The target is a carboxypeptidase regulatory-like domain-containing protein from Cyanophyceae.

Target sequence: MTQVKFSGPITLSQQQLPPQSQGINGFVVYLSGNQIPTNQPDESKGNSQPVKTKIWIFSGKILSTGSPRWSLDKAQKHPRLIGWTVSDANGKFQVGLPSGEYTLLAEYGADLYLNKFLGDGSFASVQVINNQVTEVQLFNDENAAF

Starting minibinder: MSLKELLKKFEKLLESEEATKEELLKIAKEILKKALKEKDYAMIQYIAMRLGRLLEGAEVELDYGKKAKAKAKMKNGETYVIPFSPEDEEQ

Predicted structure:
């Protein structure tokens, strides 16, 4: 096995799940098709579609470069990378986490993507609170020609 | 050492990238044992995710039966088992 960057999927294949739920529930949404008007009525409206992909999880706030994209090569090296989970065919994912602040970005090809930012220029983060599940939605509108 | 202090130590060592896998696995096991005692199941899931990273992308399963354990399925097909039930540390 090569000495490379770790990636650690979380498994939830448990026979005895914990009785309380804490962490993040999410939904990954991809804007399909071009945003340029076409003659194809339903496909030209290609709005939100659920996506099966990896969701990378970082502790705390992550300063962006001003772009919604962050290459996998650079993100893999970030010291606050915790790991990832995988959304299902309906775009849904779940992960248990201790209370705190986290940044989640979904994987698309060679990049992570999140087009949502805080006022300080960080990627939008989420808060996990004891005995609560935080709901999030991760959009990708990168496929738009605008 | 408290769970919070153990987690801080574990996360600091992870970010440094200088800690050995053995050191990190030892602290991870301590966190798992203490989190189980405190019934902090979200912490256990979090550490399981970190273990997957430590073990080069292994898929980690949690088994909370009478003897709690984390089972890491390595990419080479081998399974590494980390018991963290309080009964496993008894003499």
């Amino acid at each position: 096995m090569t000495q490379v960057k770790f990636s650690g999927p979380i498994t939830l294949s448990q026979q005895q799940l914990p009785p309380q739920s804490q962490g993040i529930n999410g939904f990954v949404v991809y804007l399909s098709g071009n945003q340029i008007p076409t003659n194809q009525p339903d496909e030209s409206k290609g709005n939100s579609q659920p996506v099966k992909t990896k969701i990378w999880i970082f502790s705390g706030k992550i300063l962006s470069t001003g772009s919604p994209r962050w290459s996998l090569d650079k993100a893999q090296k970030h010291p606050r990378l915790i790991g990832w989970t995988v959304s299902d065919a309906n775009g849904k994912f779940q992960v248990g986490l201790p209370s705190g602040e986290y940044t989640l970005l979904a994987e698309y090809g060679a990049d992570l993507y999140l087009n949502k930012f805080l006022g300080d220029g960080s990627f939008a983060s989420v808060q996990v609170i004891n005995n609560q599940v935080t709901e999030v939605q991760l959009f990708n509108d990168e496929n738009a020609a605008f | 050492m408290s769970l919070k202090e153990l987690l801080k130590k574990f996360e600091k060592l992870l970010e440094s990238e200088e800690a050995t896998k053995e050191e990190l696995l030892k602290i991870a096991k301590e966190i798992l044992k203490k989190a189980l005692k405190e019934k902090d199941y979200a912490m256990i899931q979090y550490i399981a995710m970190r273990l997957g990273r430590l073990l080069e992308g292994a898929e980690v399963e949690l088994d909370y039966g009478k003897k709690a354990k984390a089972k890491a399925k390595m990419k080479n097909g081998e399974t590494y088992v980390i018991p963290f039930s309080p009964e496993d540390e008894e003499q």

Every structure and binding effect described here comes from computation, and none has been measured.

We begin with L55F and E61K, which leave predicted affinity about the same. Binder position 55, in helix 3, has no steady target contact as leucine or phenylalanine. On strand 1, Glu61 rests against the target's Thr11, while Lys61 lets go and the pose shifts. That contact may be dispensable, but we keep the starting design as the current lead.

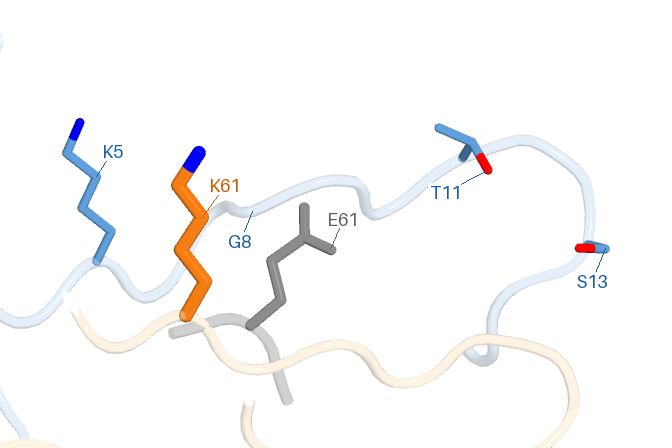
E61K near target Lys5, Gly8, Thr11 and Ser13, with the old side chain gray, the new one orange and target residues blue. Each close-up shows one of several predicted models, with close polar atoms joined by dashes; some don't hold up in repeat predictions, and the text doesn't count them.

Round two combines Q45H, M49R and A58V, for a large predicted loss. The model cannot place this variant reliably. In the lead's helix 3, Gln45 hydrogen-bonds to the backbone of target Gly96, and Met49 lies against target Ile10, Ile82 and Gly83. Loop residue Ala58 only grazes the target. Putting a charged arginine into Met49's nonpolar surroundings is a plausible cause, though the edits cannot be separated.

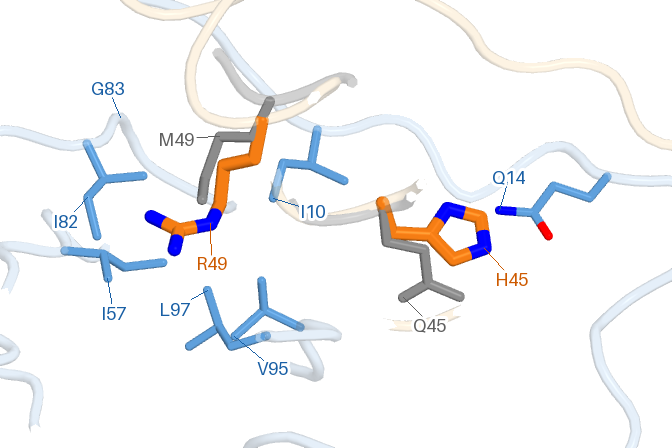
M49R and Q45H laid onto the earlier pose, near target Ile10, Ile82, Gly83 and Leu97.

With Q45F and L62R, the design ranks worse. Its placement is again uncertain. A phenylalanine side chain cannot make Gln45's hydrogen bond, and arginine adds charge on strand 1, where Leu62 brushes target Thr11 and Ser13. Either could contribute.

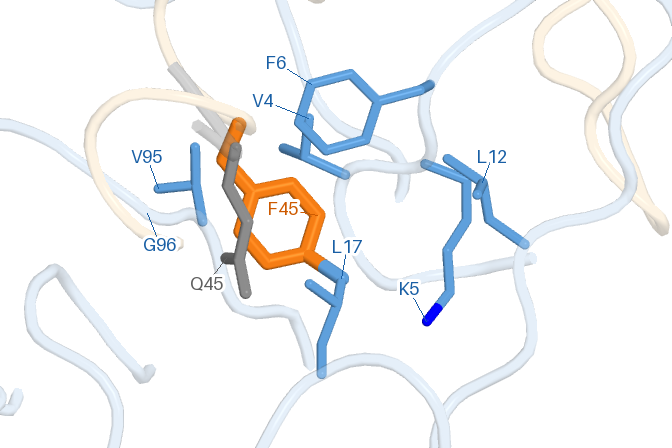
Q45F near target Phe6, Val95 and Gly96.

Next come A42Y and L62V, and the design is less likely to bind, by the model. The binder's small Ala42, in helix 3, nestles against target Gln22, Gly96 and Leu97. Tyrosine may not fit there, but no dependable pose emerges, and Leu62 is shortened at the same time.

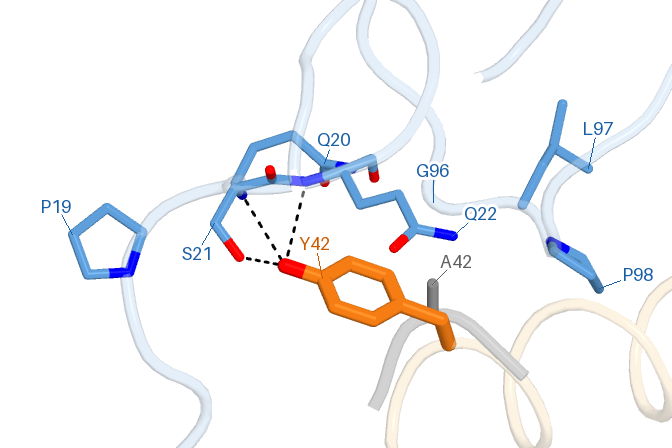
A42Y near target Gln22, Gly96 and Leu97.

Round five, E15D with A58M, brings no clear predicted gain or loss. Binder position 15, in helix 1, stays clear of the target. Met58 gives up alanine's faint touch on target Ser7 and Pro9 as the pose shifts. We keep the current lead.

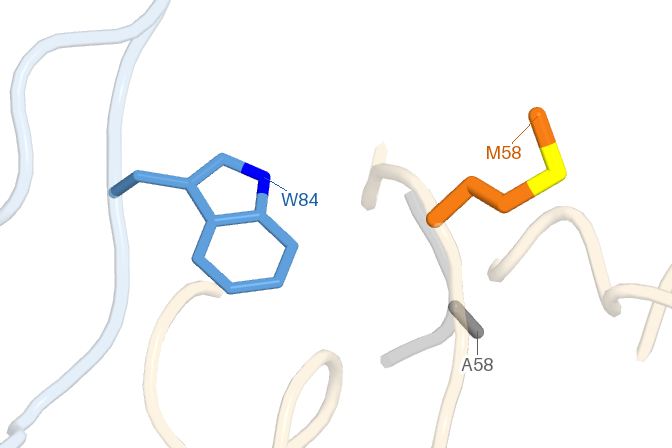
A58M near target Trp84, with the old binder laid onto the new pose.

Now take Y46W and V60Q: predicted affinity decreases sharply. In the lead, helix 3's Tyr46 sits against target Ile82 and Pro98, and strand 1's Val60 shares a backbone hydrogen bond with target Thr11. Tryptophan might crowd the first site, and glutamine favors strands less than valine does. Without a reliable pose, both explanations are tentative.

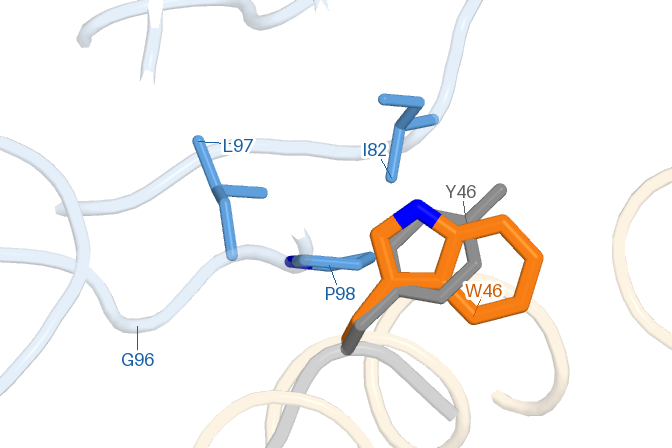
Y46W near target Ile82, Leu97 and Pro98.

Round seven pairs G57D with E59Q and gives a predicted gain. In the lead, loop residue Gly57 skims target Ser7, Gly8 and Pro9, and strand residue Glu59 skims Pro9. The binder now repositions, bringing Asp57 lightly against target Gln76 and Gln59 against Lys5 and Ile10. Aspartate restricts a flexible loop and can accept hydrogen bonds, which may favor this arrangement, though such faint contacts explain little. Both edits enter the current lead.

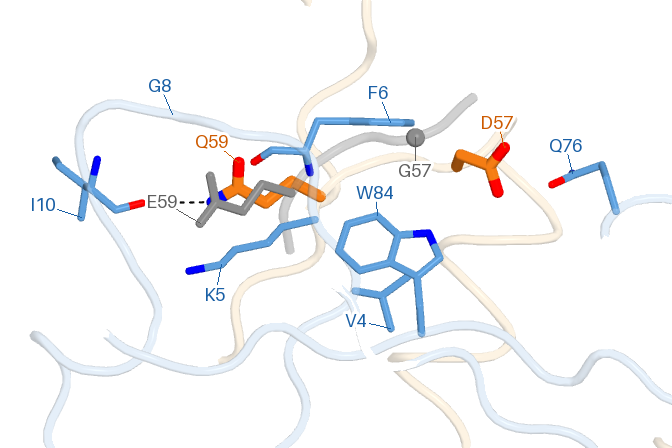
E59Q and G57D near target Lys5, Ile10, Gln76 and Trp84.

On that background, K4E and E56G make the design more likely to bind, by the model. Neither binder position, in helix 1 and the loop respectively, holds a steady target contact before or after. The pose shifts, but the contacts do not explain the result. We carry both edits forward.

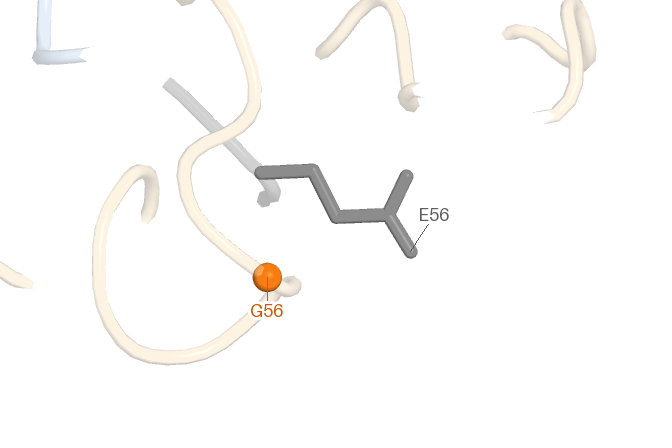
E56G, with no target residue close enough to be drawn.

With Q45A and R50D, the design ranks far worse. No trustworthy pose is found. Alanine removes the side chain that bonds to target Gly96, while aspartate replaces helix 3's long, positive Arg50, which leans on target Ile82, with something short and negative. Losing both supports may be too much.

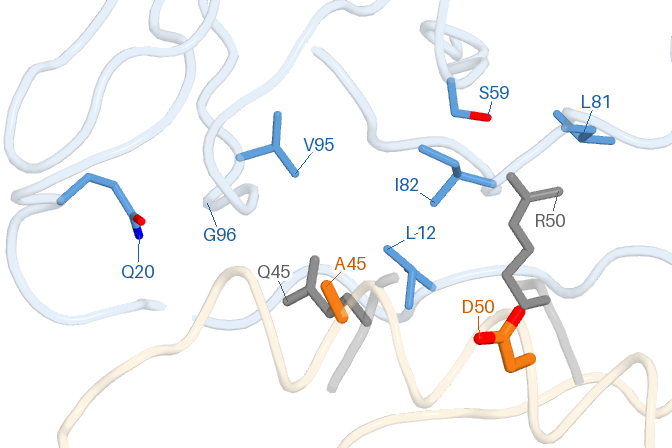
Q45A and R50D near target Leu81, Ile82 and Gly96.

Round ten makes the conservative edits Q45N and Y46F, and predicted affinity decreases. Phe46 keeps tyrosine's contacts with target Ile82, Leu97 and Pro98. Asn45 still touches target Gly96 but loses the hydrogen bond, perhaps because it is one carbon shorter than glutamine. The pose shifts, and a new contact between binder Tyr64 and target Leu17 does not rescue it. The missing bond is the likelier cause, although tyrosine's hydroxyl is gone too.

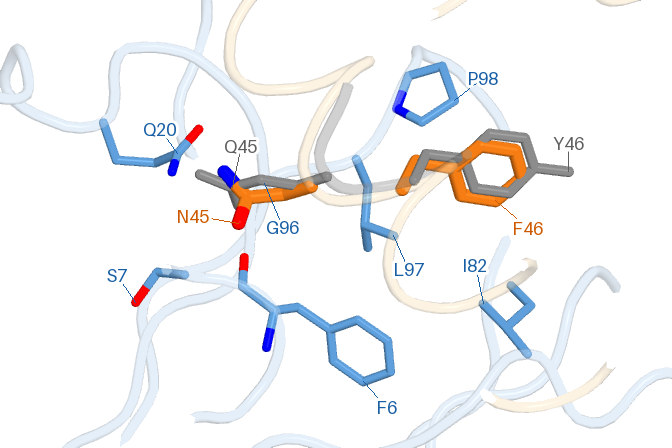
Q45N and Y46F near target Ile82, Gly96, Leu97 and Pro98.

D57N with A58L yields a predicted loss. As the binder shifts, the neutral Asn57 drops aspartate's light contact with target Gln76, and Leu58 just reaches target Trp84, which alanine does not. Aspartate's charge may matter, or leucine may disturb the loop.

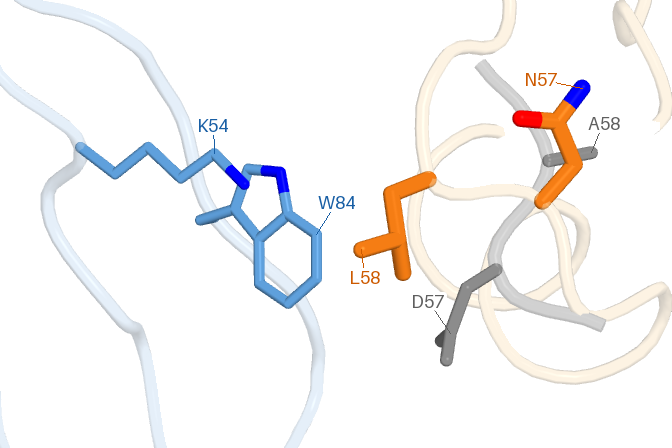
D57N and A58L near target Lys54 and Trp84, with the old binder laid onto the new pose.

Round twelve brings D57G, D63N and M74A, and the design is much less likely to bind, by the model. The pose moves, and Gly57 leaves target Gln76 for a weak brush along Ser7 through Ile10. On strand 1, Asn63 newly grazes target Gln16. Position 74, on strand 2, has no steady target contact either way, but trimming its methionine could weaken the binder's fold. The result fits a role for Asp57 without isolating it.

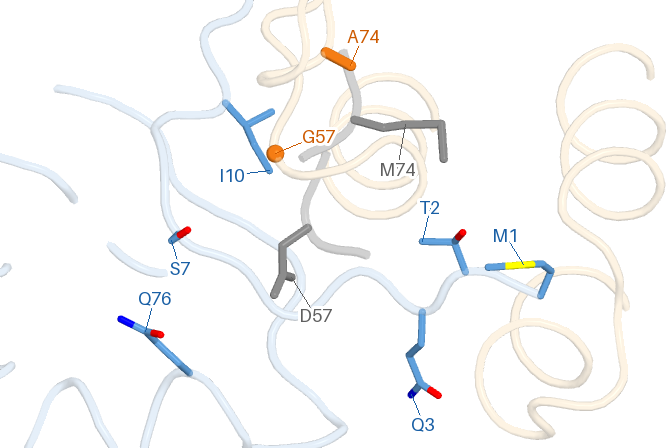
D57G and M74A, with target Thr2, Ser7, Ile10 and Gln76.

After Q59F and K75Y, the design ranks worse. Phe59 loses glutamine's light touch on target Lys5, and binder loop position 75 stays out of contact. Meanwhile, binder Met43 takes over from Leu7 against target Pro98. A polar residue may suit the spot beside Lys5 better, but the evidence is thin.

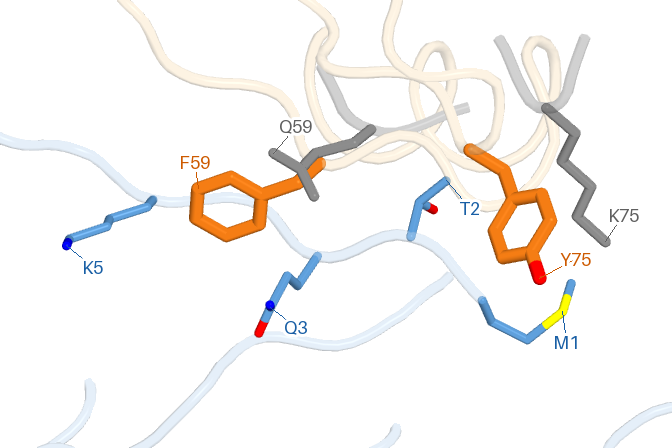
Q59F and K75Y, with target Thr2, Gln3 and Lys5.

Round fourteen combines L7Y, S16D and A28M, and predicted affinity increases. Tyr7, in helix 1, lies against target Pro98 as leucine did, and aromatic rings often stack well on proline. Binder position 16, in a loop, and position 28, in helix 2, remain off the interface. Elsewhere, binder Ala42 gains contact with target Leu97, Met43 with Pro98, and Leu62 with Phe6. This suggests a snugger fit, though no single edit can claim it. All three join the current lead.

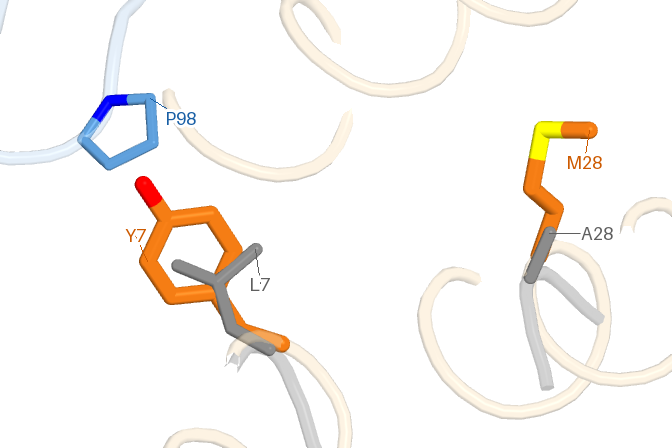
L7Y and A28M, with target Pro98.

For Q45R and R50H, the predicted loss is large. In the lead, Gln45 rests on target Phe6 and Gly96 and hydrogen-bonds to Gln20 and the Gly96 backbone. Arg50 bonds to the backbone of target Leu81 and lies along Ile82. Arginine may be too long for the first job and histidine too short for the second, but the variant has no reliable pose to check.

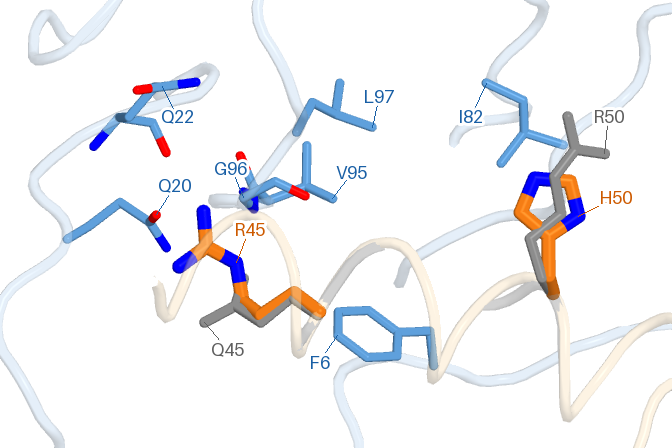
Q45R and R50H laid onto the earlier pose, near target Phe6, Gln20, Ile82 and Gly96.

With R50V and L62Y, the design ranks far worse. Val50 loses the hydrogen bond to target Leu81 and only grazes Ile82. Tyr62 gives up leucine's contact with target Phe6 for a faint one with Ile10. Binder Met49 picks up target Gly83 and Trp84, apparently too little to compensate.

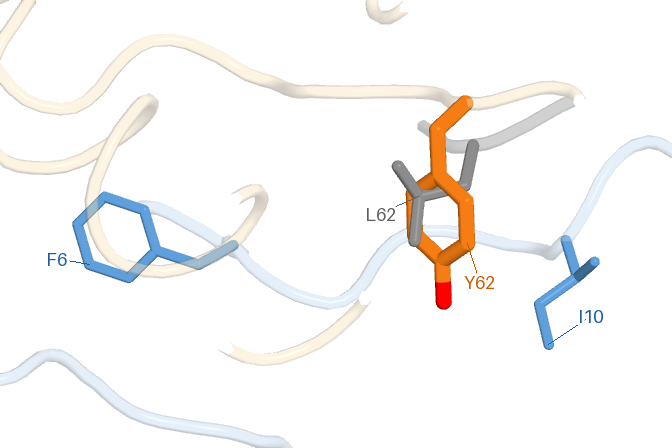
L62Y near target Phe6 and Ile10.

The best design is therefore the one from round fourteen, carrying K4E, L7Y, S16D, A28M, E56G, G57D and E59Q. It ranks far better than the start, and its interface is predicted with confidence.

Final sequence: MSLEELYKKFEKLLEDEEATKEELLKIMKEILKKALKEKDYAMIQYIAMRLGRLLGDAQVELDYGKKAKAKAKMKNGETYVIPFSPEDEEQ

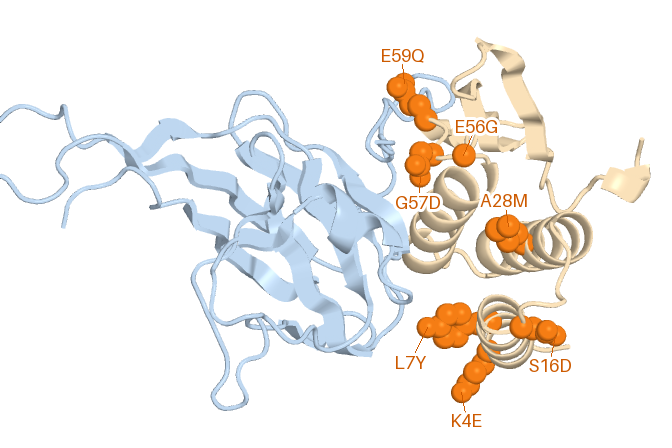
The final complex, with the target pale blue, the binder pale orange and side chains that differ from the start as orange spheres.

So what does this target want? Because the edits came in groups, each preference is an inference, but the predictions favor keeping helix 3 as the core of the interface. They favor a small residue at binder position 42, against target Gly96 and Leu97, and glutamine at 45 to bond with Gln20 and the Gly96 backbone. Tyr46 covers target Ile82 and Pro98, while the flexible, nonpolar Met49 meets Phe6, Ile57, Ile82, Val95 and Leu97. Long arginines at binder positions 50 and 53 reach the backbones of target Leu81 and Gln76, respectively, though 53 was never varied.

Around that core, the predictions favor binder Tyr7 on target Pro98, Leu62 on Phe6, and a polar Gln59 beside Lys5. They also favor Asp57, which in the final model hydrogen-bonds to target Gln76 and rests against Thr2 and Trp84. They argue against added bulk at binder positions 42 and 46, charge at 49, and replacing Gln45, Arg50, Asp57 or Leu62, since every variant that replaces one of those residues ranks worse.